# Designing a nanobody against a PqqD family protein

The target is a PqqD family protein from a Flavobacteriaceae bacterium.

Target sequence: MNKITKIKITKEEYKNISKYTAIPIGIVFLEEKKGCYLQGNKEDFEKLLDKLSNYFVEHGTDKKEEINAIGYNIERLIDKLSIIYDEN

Starting nanobody, numbered sequentially: QVQLQESGGGLVQAGGSLRLSCAVSGILRLFRILYWYRQAPGKQRELVAIISLDGVTGYADSAKGRFTISRDNTKNTVYLQMDNLKPEDTAVYYCNAFYRRRHYWGQGTQVTVSS

All structures and binding outcomes here come from computation, not measurement.

## CDR3 and the target's acidic helix

The first mutant changes the nanobody's F to R at position 98 and R to Y at position 100. Predicted affinity is essentially unchanged. R98 adds salt bridges to the target's E75 and D79, while Y100 trades a salt bridge with target D86 for a hydrogen bond and some packing. Gains and losses may cancel, so the starting design remains the incumbent.

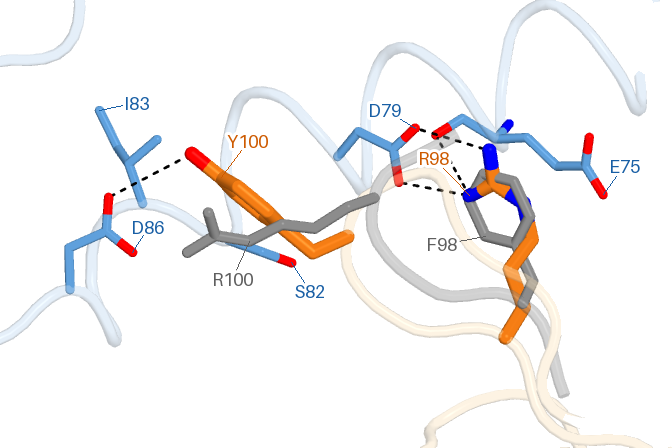
Positions 98 (F to R) and 100 (R to Y) near E75, D79 and D86, with old side chains gray, new ones orange and target residues blue. The close-ups each come from a single predicted structure, whose polar contacts are dashed; the text follows the consensus of the predictions, so the two can differ.

## The loops facing target residues 50 to 58

Next come R to V at position 29, I to W at 33 and V to L at 56. This mutant is expected to be a much weaker binder. The original residues rest against the target's Y85, F56 and V57 respectively. With no reliable pose for the mutant, the cause is unclear.

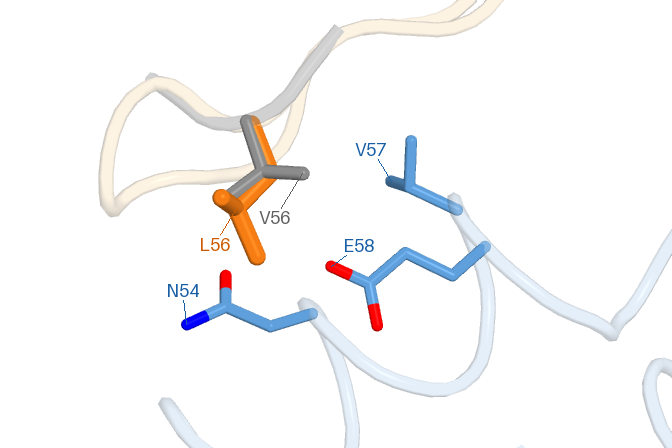
V to L at position 56, overlaid on the earlier pose near target N54, V57 and E58.

With L to R at position 53 and D to K at 54, predicted affinity decreases sharply. Positive charge might seem to suit the target's nearby D50, but the mutations remove D54, which hydrogen bonds to target N54, and no dependable pose emerges.

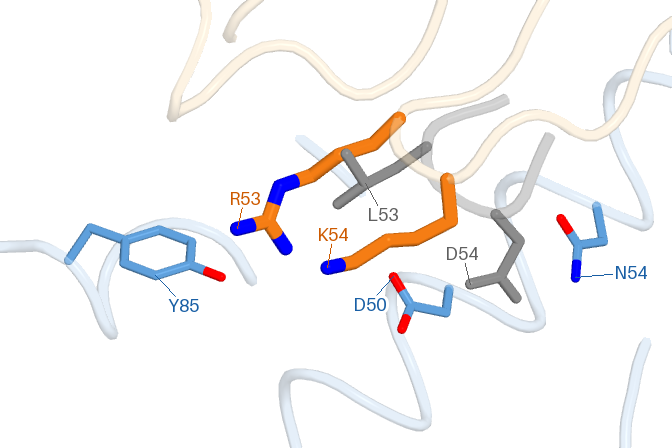
L to R at position 53 and D to K at 54, overlaid on the earlier pose near target D50, N54 and Y85.

Changing S to K at position 52 and F to W at 98 is predicted to destabilize the complex greatly. The binder's S52 hydrogen bonds to target N54, and F98 lies against target E75. Either larger replacement might fit poorly, though the mutant's placement is too uncertain to tell.

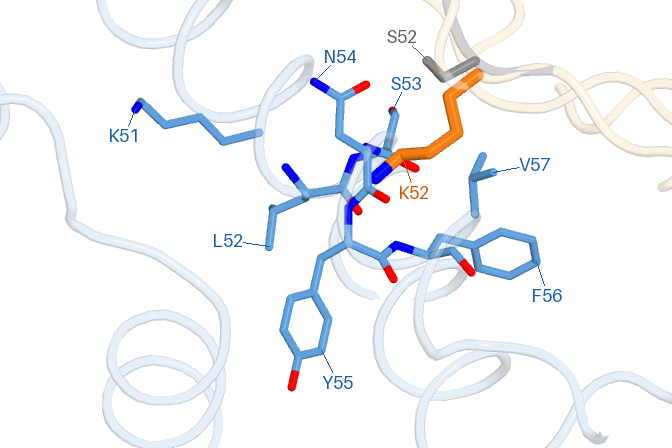
S to K at position 52, overlaid on the earlier pose near target S53, N54 and F56.

For Y to W at position 35 with I to T at 51, the predicted effect is neutral. Both aromatic rings lean on the target's F56, and position 51 only grazes target V57 either way. The incumbent stays.

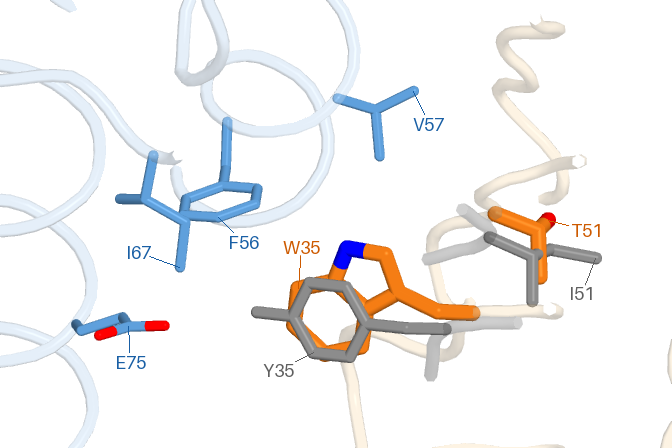
Y to W at position 35 and I to T at 51, with target F56, V57, I67 and E75.

Pairing I to F at position 50 with R to L at 101 has a strongly negative predicted effect. Leucine cannot keep R101's salt bridge to target D79, and a rigid ring may crowd target F56 and V57 where I50 fits. No trustworthy pose supports either explanation.

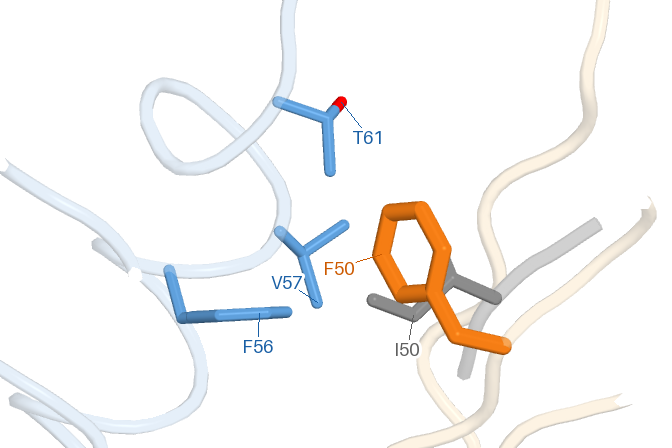
I to F at position 50, near target F56, V57 and T61.

## Around binder positions 52 and 54

The next mutant carries R to F at position 29 and S to F at 52. It is expected to be a stronger binder and becomes the incumbent. Giving up serine's hydrogen bond, F52 nestles against the target's S53, F56 and I78, while F29 loses steady contact. The pose shifts, and the binder's Y35 reaches target I67. Covering hydrophobic surface with F52 is a plausible source of the gain, although neither mutation is tested alone.

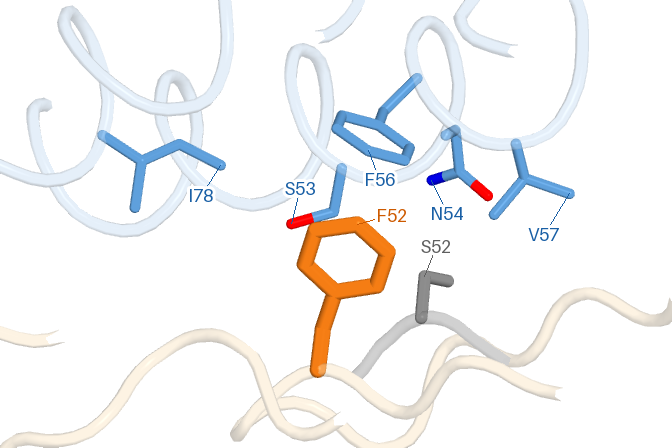
S to F at position 52, with target S53, F56 and I78.

Predicted affinity decreases with F to M at position 52 and R to K at 100. Methionine still touches the target's S53 and F56 but reaches V57 instead of I78, and K100 loses the salt bridge to target D86. Either loss could matter.

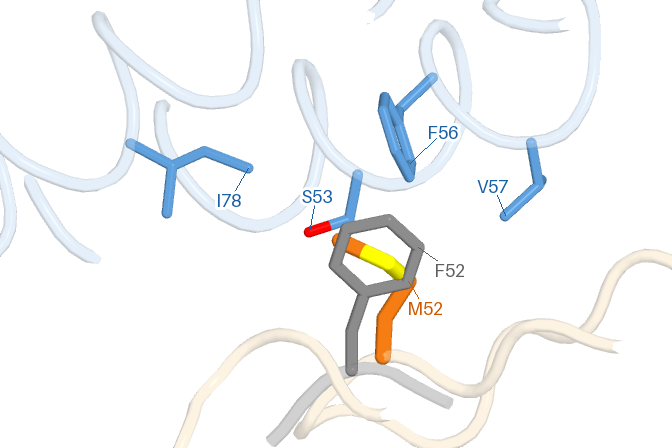
F to M at position 52, with target S53, F56, V57 and I78.

Three mutations follow: I to Y at position 50, F to N at 52 and H to K at 103. The predicted effect is strongly negative, and no convincing pose forms. Both I50 and F52 cover the target's F56, so more polar replacements may suit it poorly. H103, a hydrogen bond partner of target E75, is also gone.

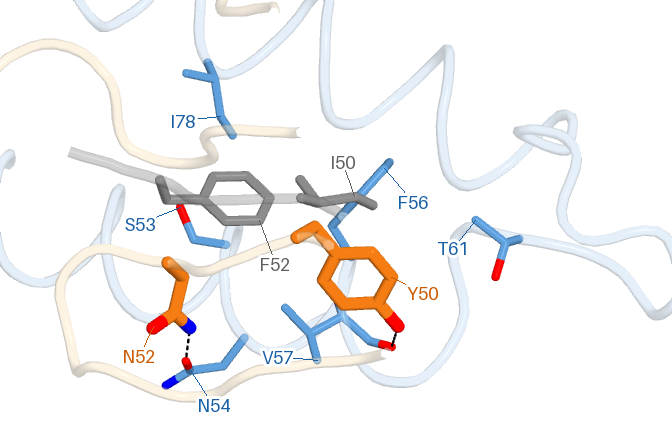
I to Y at position 50 and F to N at 52, near target F56, V57 and I78.

Changing F to P at position 31 and D to N at 54 is predicted to stabilize the complex, and both are carried forward. Position 31 makes no lasting target contact either way. The binder's D54 sits near the target's D50, so a neutral amide probably relieves repulsion, and it adds a hydrogen bond to target S53. Proline could also contribute by stiffening CDR1.

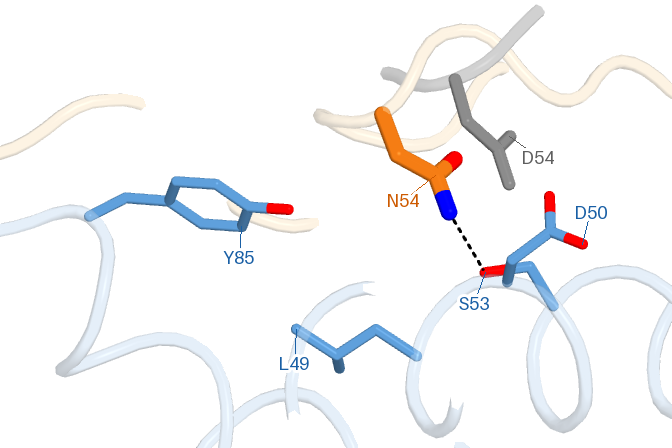
D to N at position 54, with target D50 and S53.

## Binder positions 32 and 58 and their surroundings

A mutant with G to K at position 58 and F to Y at 98 is expected to bind much more weakly. K58 gains a hydrogen bond to the backbone of target V57, and Y98 keeps phenylalanine's contacts with target E75 and D79. The binder's R32 loses its salt bridge to target D86, but the contacts do not clearly explain so large a drop.

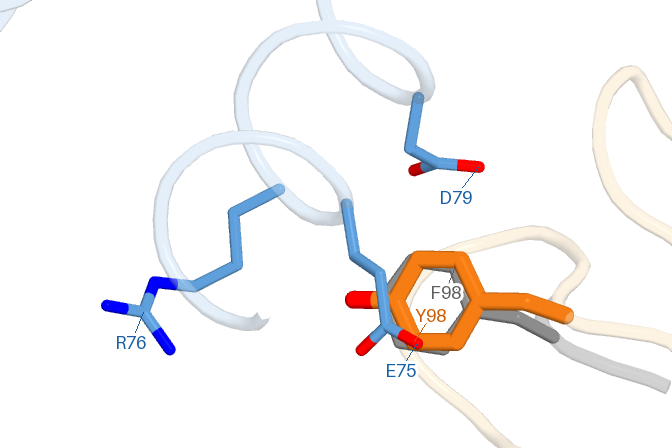
F to Y at position 98, with target E75, R76 and D79.

Combining R to N at position 32, G to K at 58 and R to G at 101 increases predicted affinity, giving a new incumbent. N32 exchanges the salt bridge to target D86 for contact with target I78 and a hydrogen bond to target S82. K58 again reaches the target's V57 and T61, and G101 keeps a backbone hydrogen bond to target D79, which needs no side chain. Since both mutants contain K58, tyrosine at 98 looks the likelier cause of the previous drop.

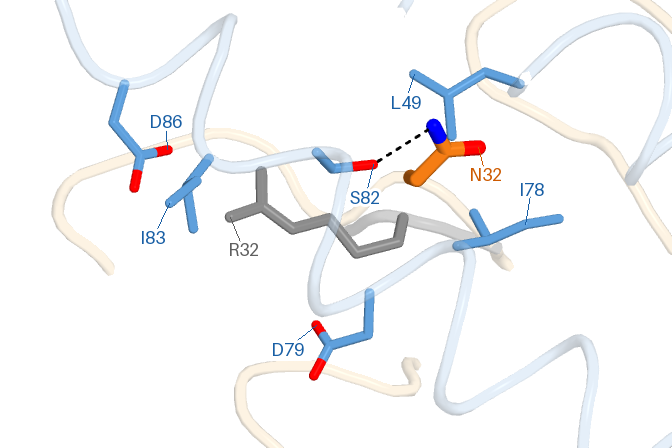
R to N at position 32, with target I78, S82 and D86.

With N to R at position 32 and F to P at 52, predicted affinity falls steeply. R32 forms a salt bridge with target D50, but proline loses the ring's contacts with target F56 and I78. The new charge pair apparently cannot make up for what is lost.

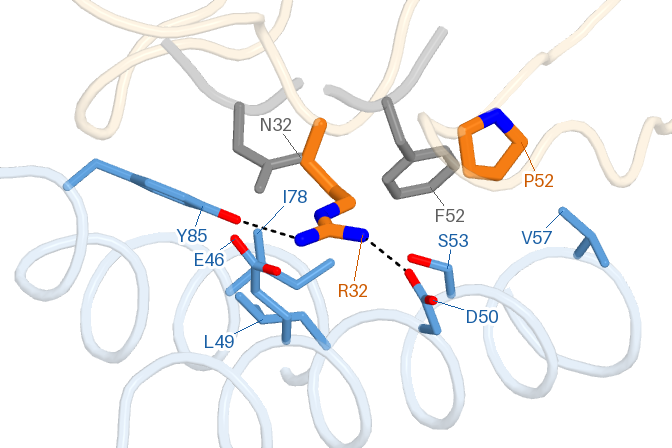
N to R at position 32 and F to P at 52, with target D50, S53, I78 and Y85.

Together, L to I at position 53, V to R at 56 and Y to L at 99 are predicted to destabilize the complex severely. Positions 53 and 99 keep their contacts, and R56 adds a salt bridge to target D50 and hydrogen bonds to target S53 and N54. The binder's Y35 slips off target E75, but otherwise the contacts leave the result unexplained.

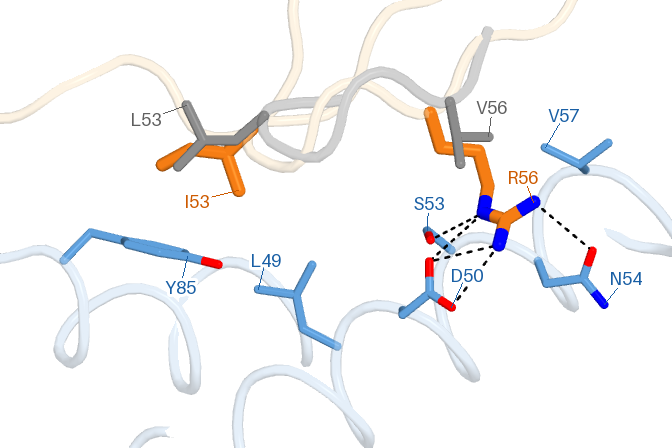
L to I at position 53 and V to R at 56, with target D50, S53, N54 and Y85.

## CDR1, CDR2 and the surface between two target helices

Changing F to R at position 29 and I to L at 33 leaves predicted affinity about level, and the incumbent stands. R29 forms a salt bridge with target D86, while L33 touches target E75 and I78 just as isoleucine does. This tolerance of arginine at 29 suggests that F52 drove the earlier gain it shared with F29.

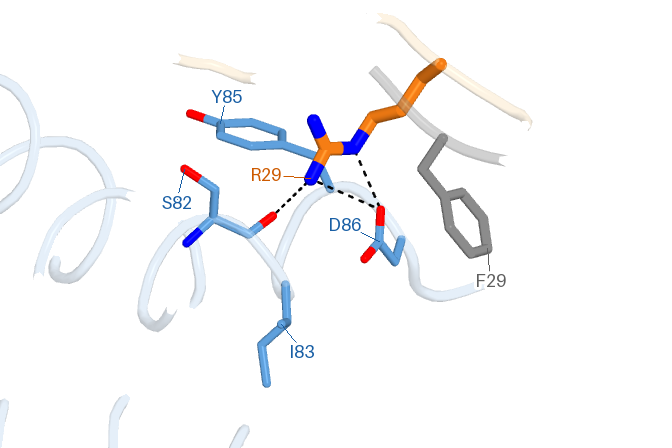
F to R at position 29, with target Y85 and D86.

The predicted effect of F to L at position 29, F to R at 52 and L to S at 53 is strongly negative. The mutant has no reliable pose. It may suffer from placing a charge beside the target's F56 and I78, or from losing L53's contact with target Y85.

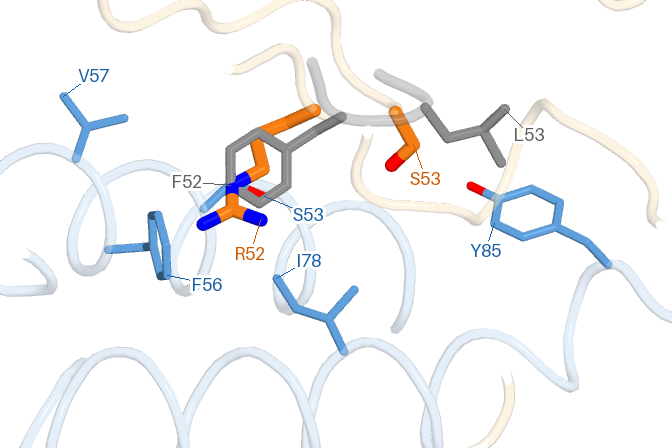
F to R at position 52 and L to S at 53, near target F56, I78 and Y85.

Swapping F to H at position 52 and R to K at 100 is expected to give a far weaker binder. K100 preserves arginine's bonds to target D79 and D86. Histidine hydrogen bonds to target S53 but misses target I78, suggesting that a smaller, polar ring is a poor substitute.

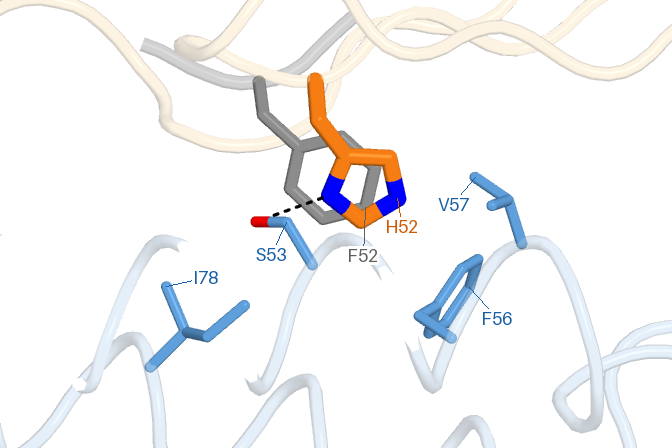
F to H at position 52, with target S53, F56 and I78.

Predicted affinity decreases with I to L at position 33 and F to A at 52. Alanine only brushes target S53, while L33 extends to target F56, perhaps compensating in part. L33 appeared earlier in a neutral mutant, so the missing ring is the likelier cause.

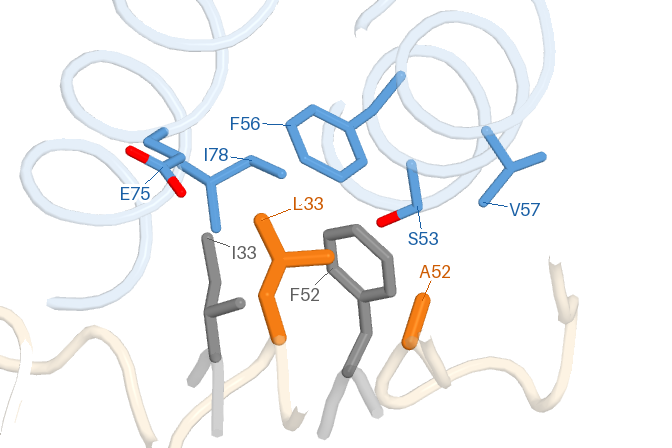
I to L at position 33 and F to A at 52, with target S53, F56, E75 and I78.

Changing N to R at position 54, K to N at 58 and G to Y at 101 has a large negative predicted effect. R54 forms salt bridges with the target's E46 and D50, and Y101 reaches target R76. However, N58 loses lysine's hydrogen bond to the target backbone and its contact with target T61, and the binder's I33 leaves target I78. These losses may outweigh the new pairs.

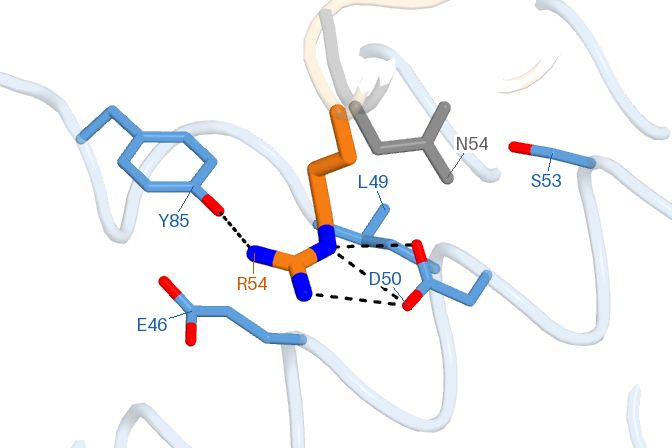
N to R at position 54, with target E46, D50 and Y85.

## The whole interface

The best design carries F29, P31, N32, F52, N54, K58 and G101. It is expected to be a much stronger binder than the start, and its interface is modelled with confidence.

Final sequence: QVQLQESGGGLVQAGGSLRLSCAVSGILFLPNILYWYRQAPGKQRELVAIIFLNGVTKYADSAKGRFTISRDNTKNTVYLQMDNLKPEDTAVYYCNAFYRGRHYWGQGTQVTVSS

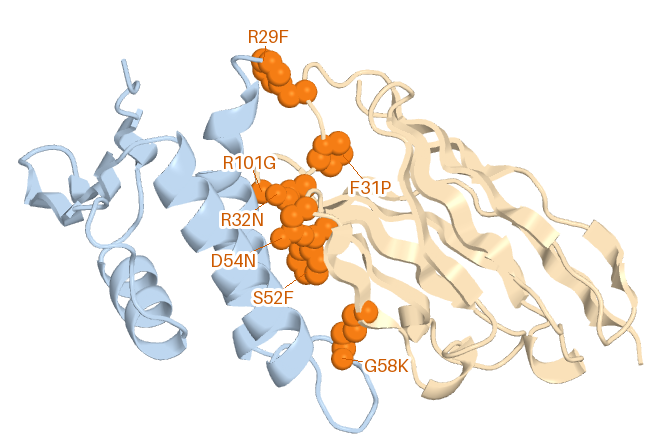
The final complex, with the target pale blue, the binder pale orange and side chains that differ from the start as orange spheres.

The predictions favor hydrophobic cover for the target's F56 and I78, supplied by the binder's F52 with I50 and I33 alongside. Every mutant that replaces F52 is predicted to bind more weakly, though each also carries other mutations. Around this core, they favor neutral amides at binder positions 32 and 54, hydrogen bonding to the target's S82, D50 and S53, and a long lysine at 58 that reaches the backbone of target V57.

Along the acidic helix, the favored design holds target E75 with Y35, F98 and H103, target D79 with backbone hydrogen bonds from positions 100 and 101, and target D86 with R100. The predictions argue against larger rings at binder positions 50 and 98, an acid next to target D50, and small or polar replacements for F52. They also discourage adding positive charge simply because this surface is acidic, since mutants with new salt bridges repeatedly fail to raise predicted affinity.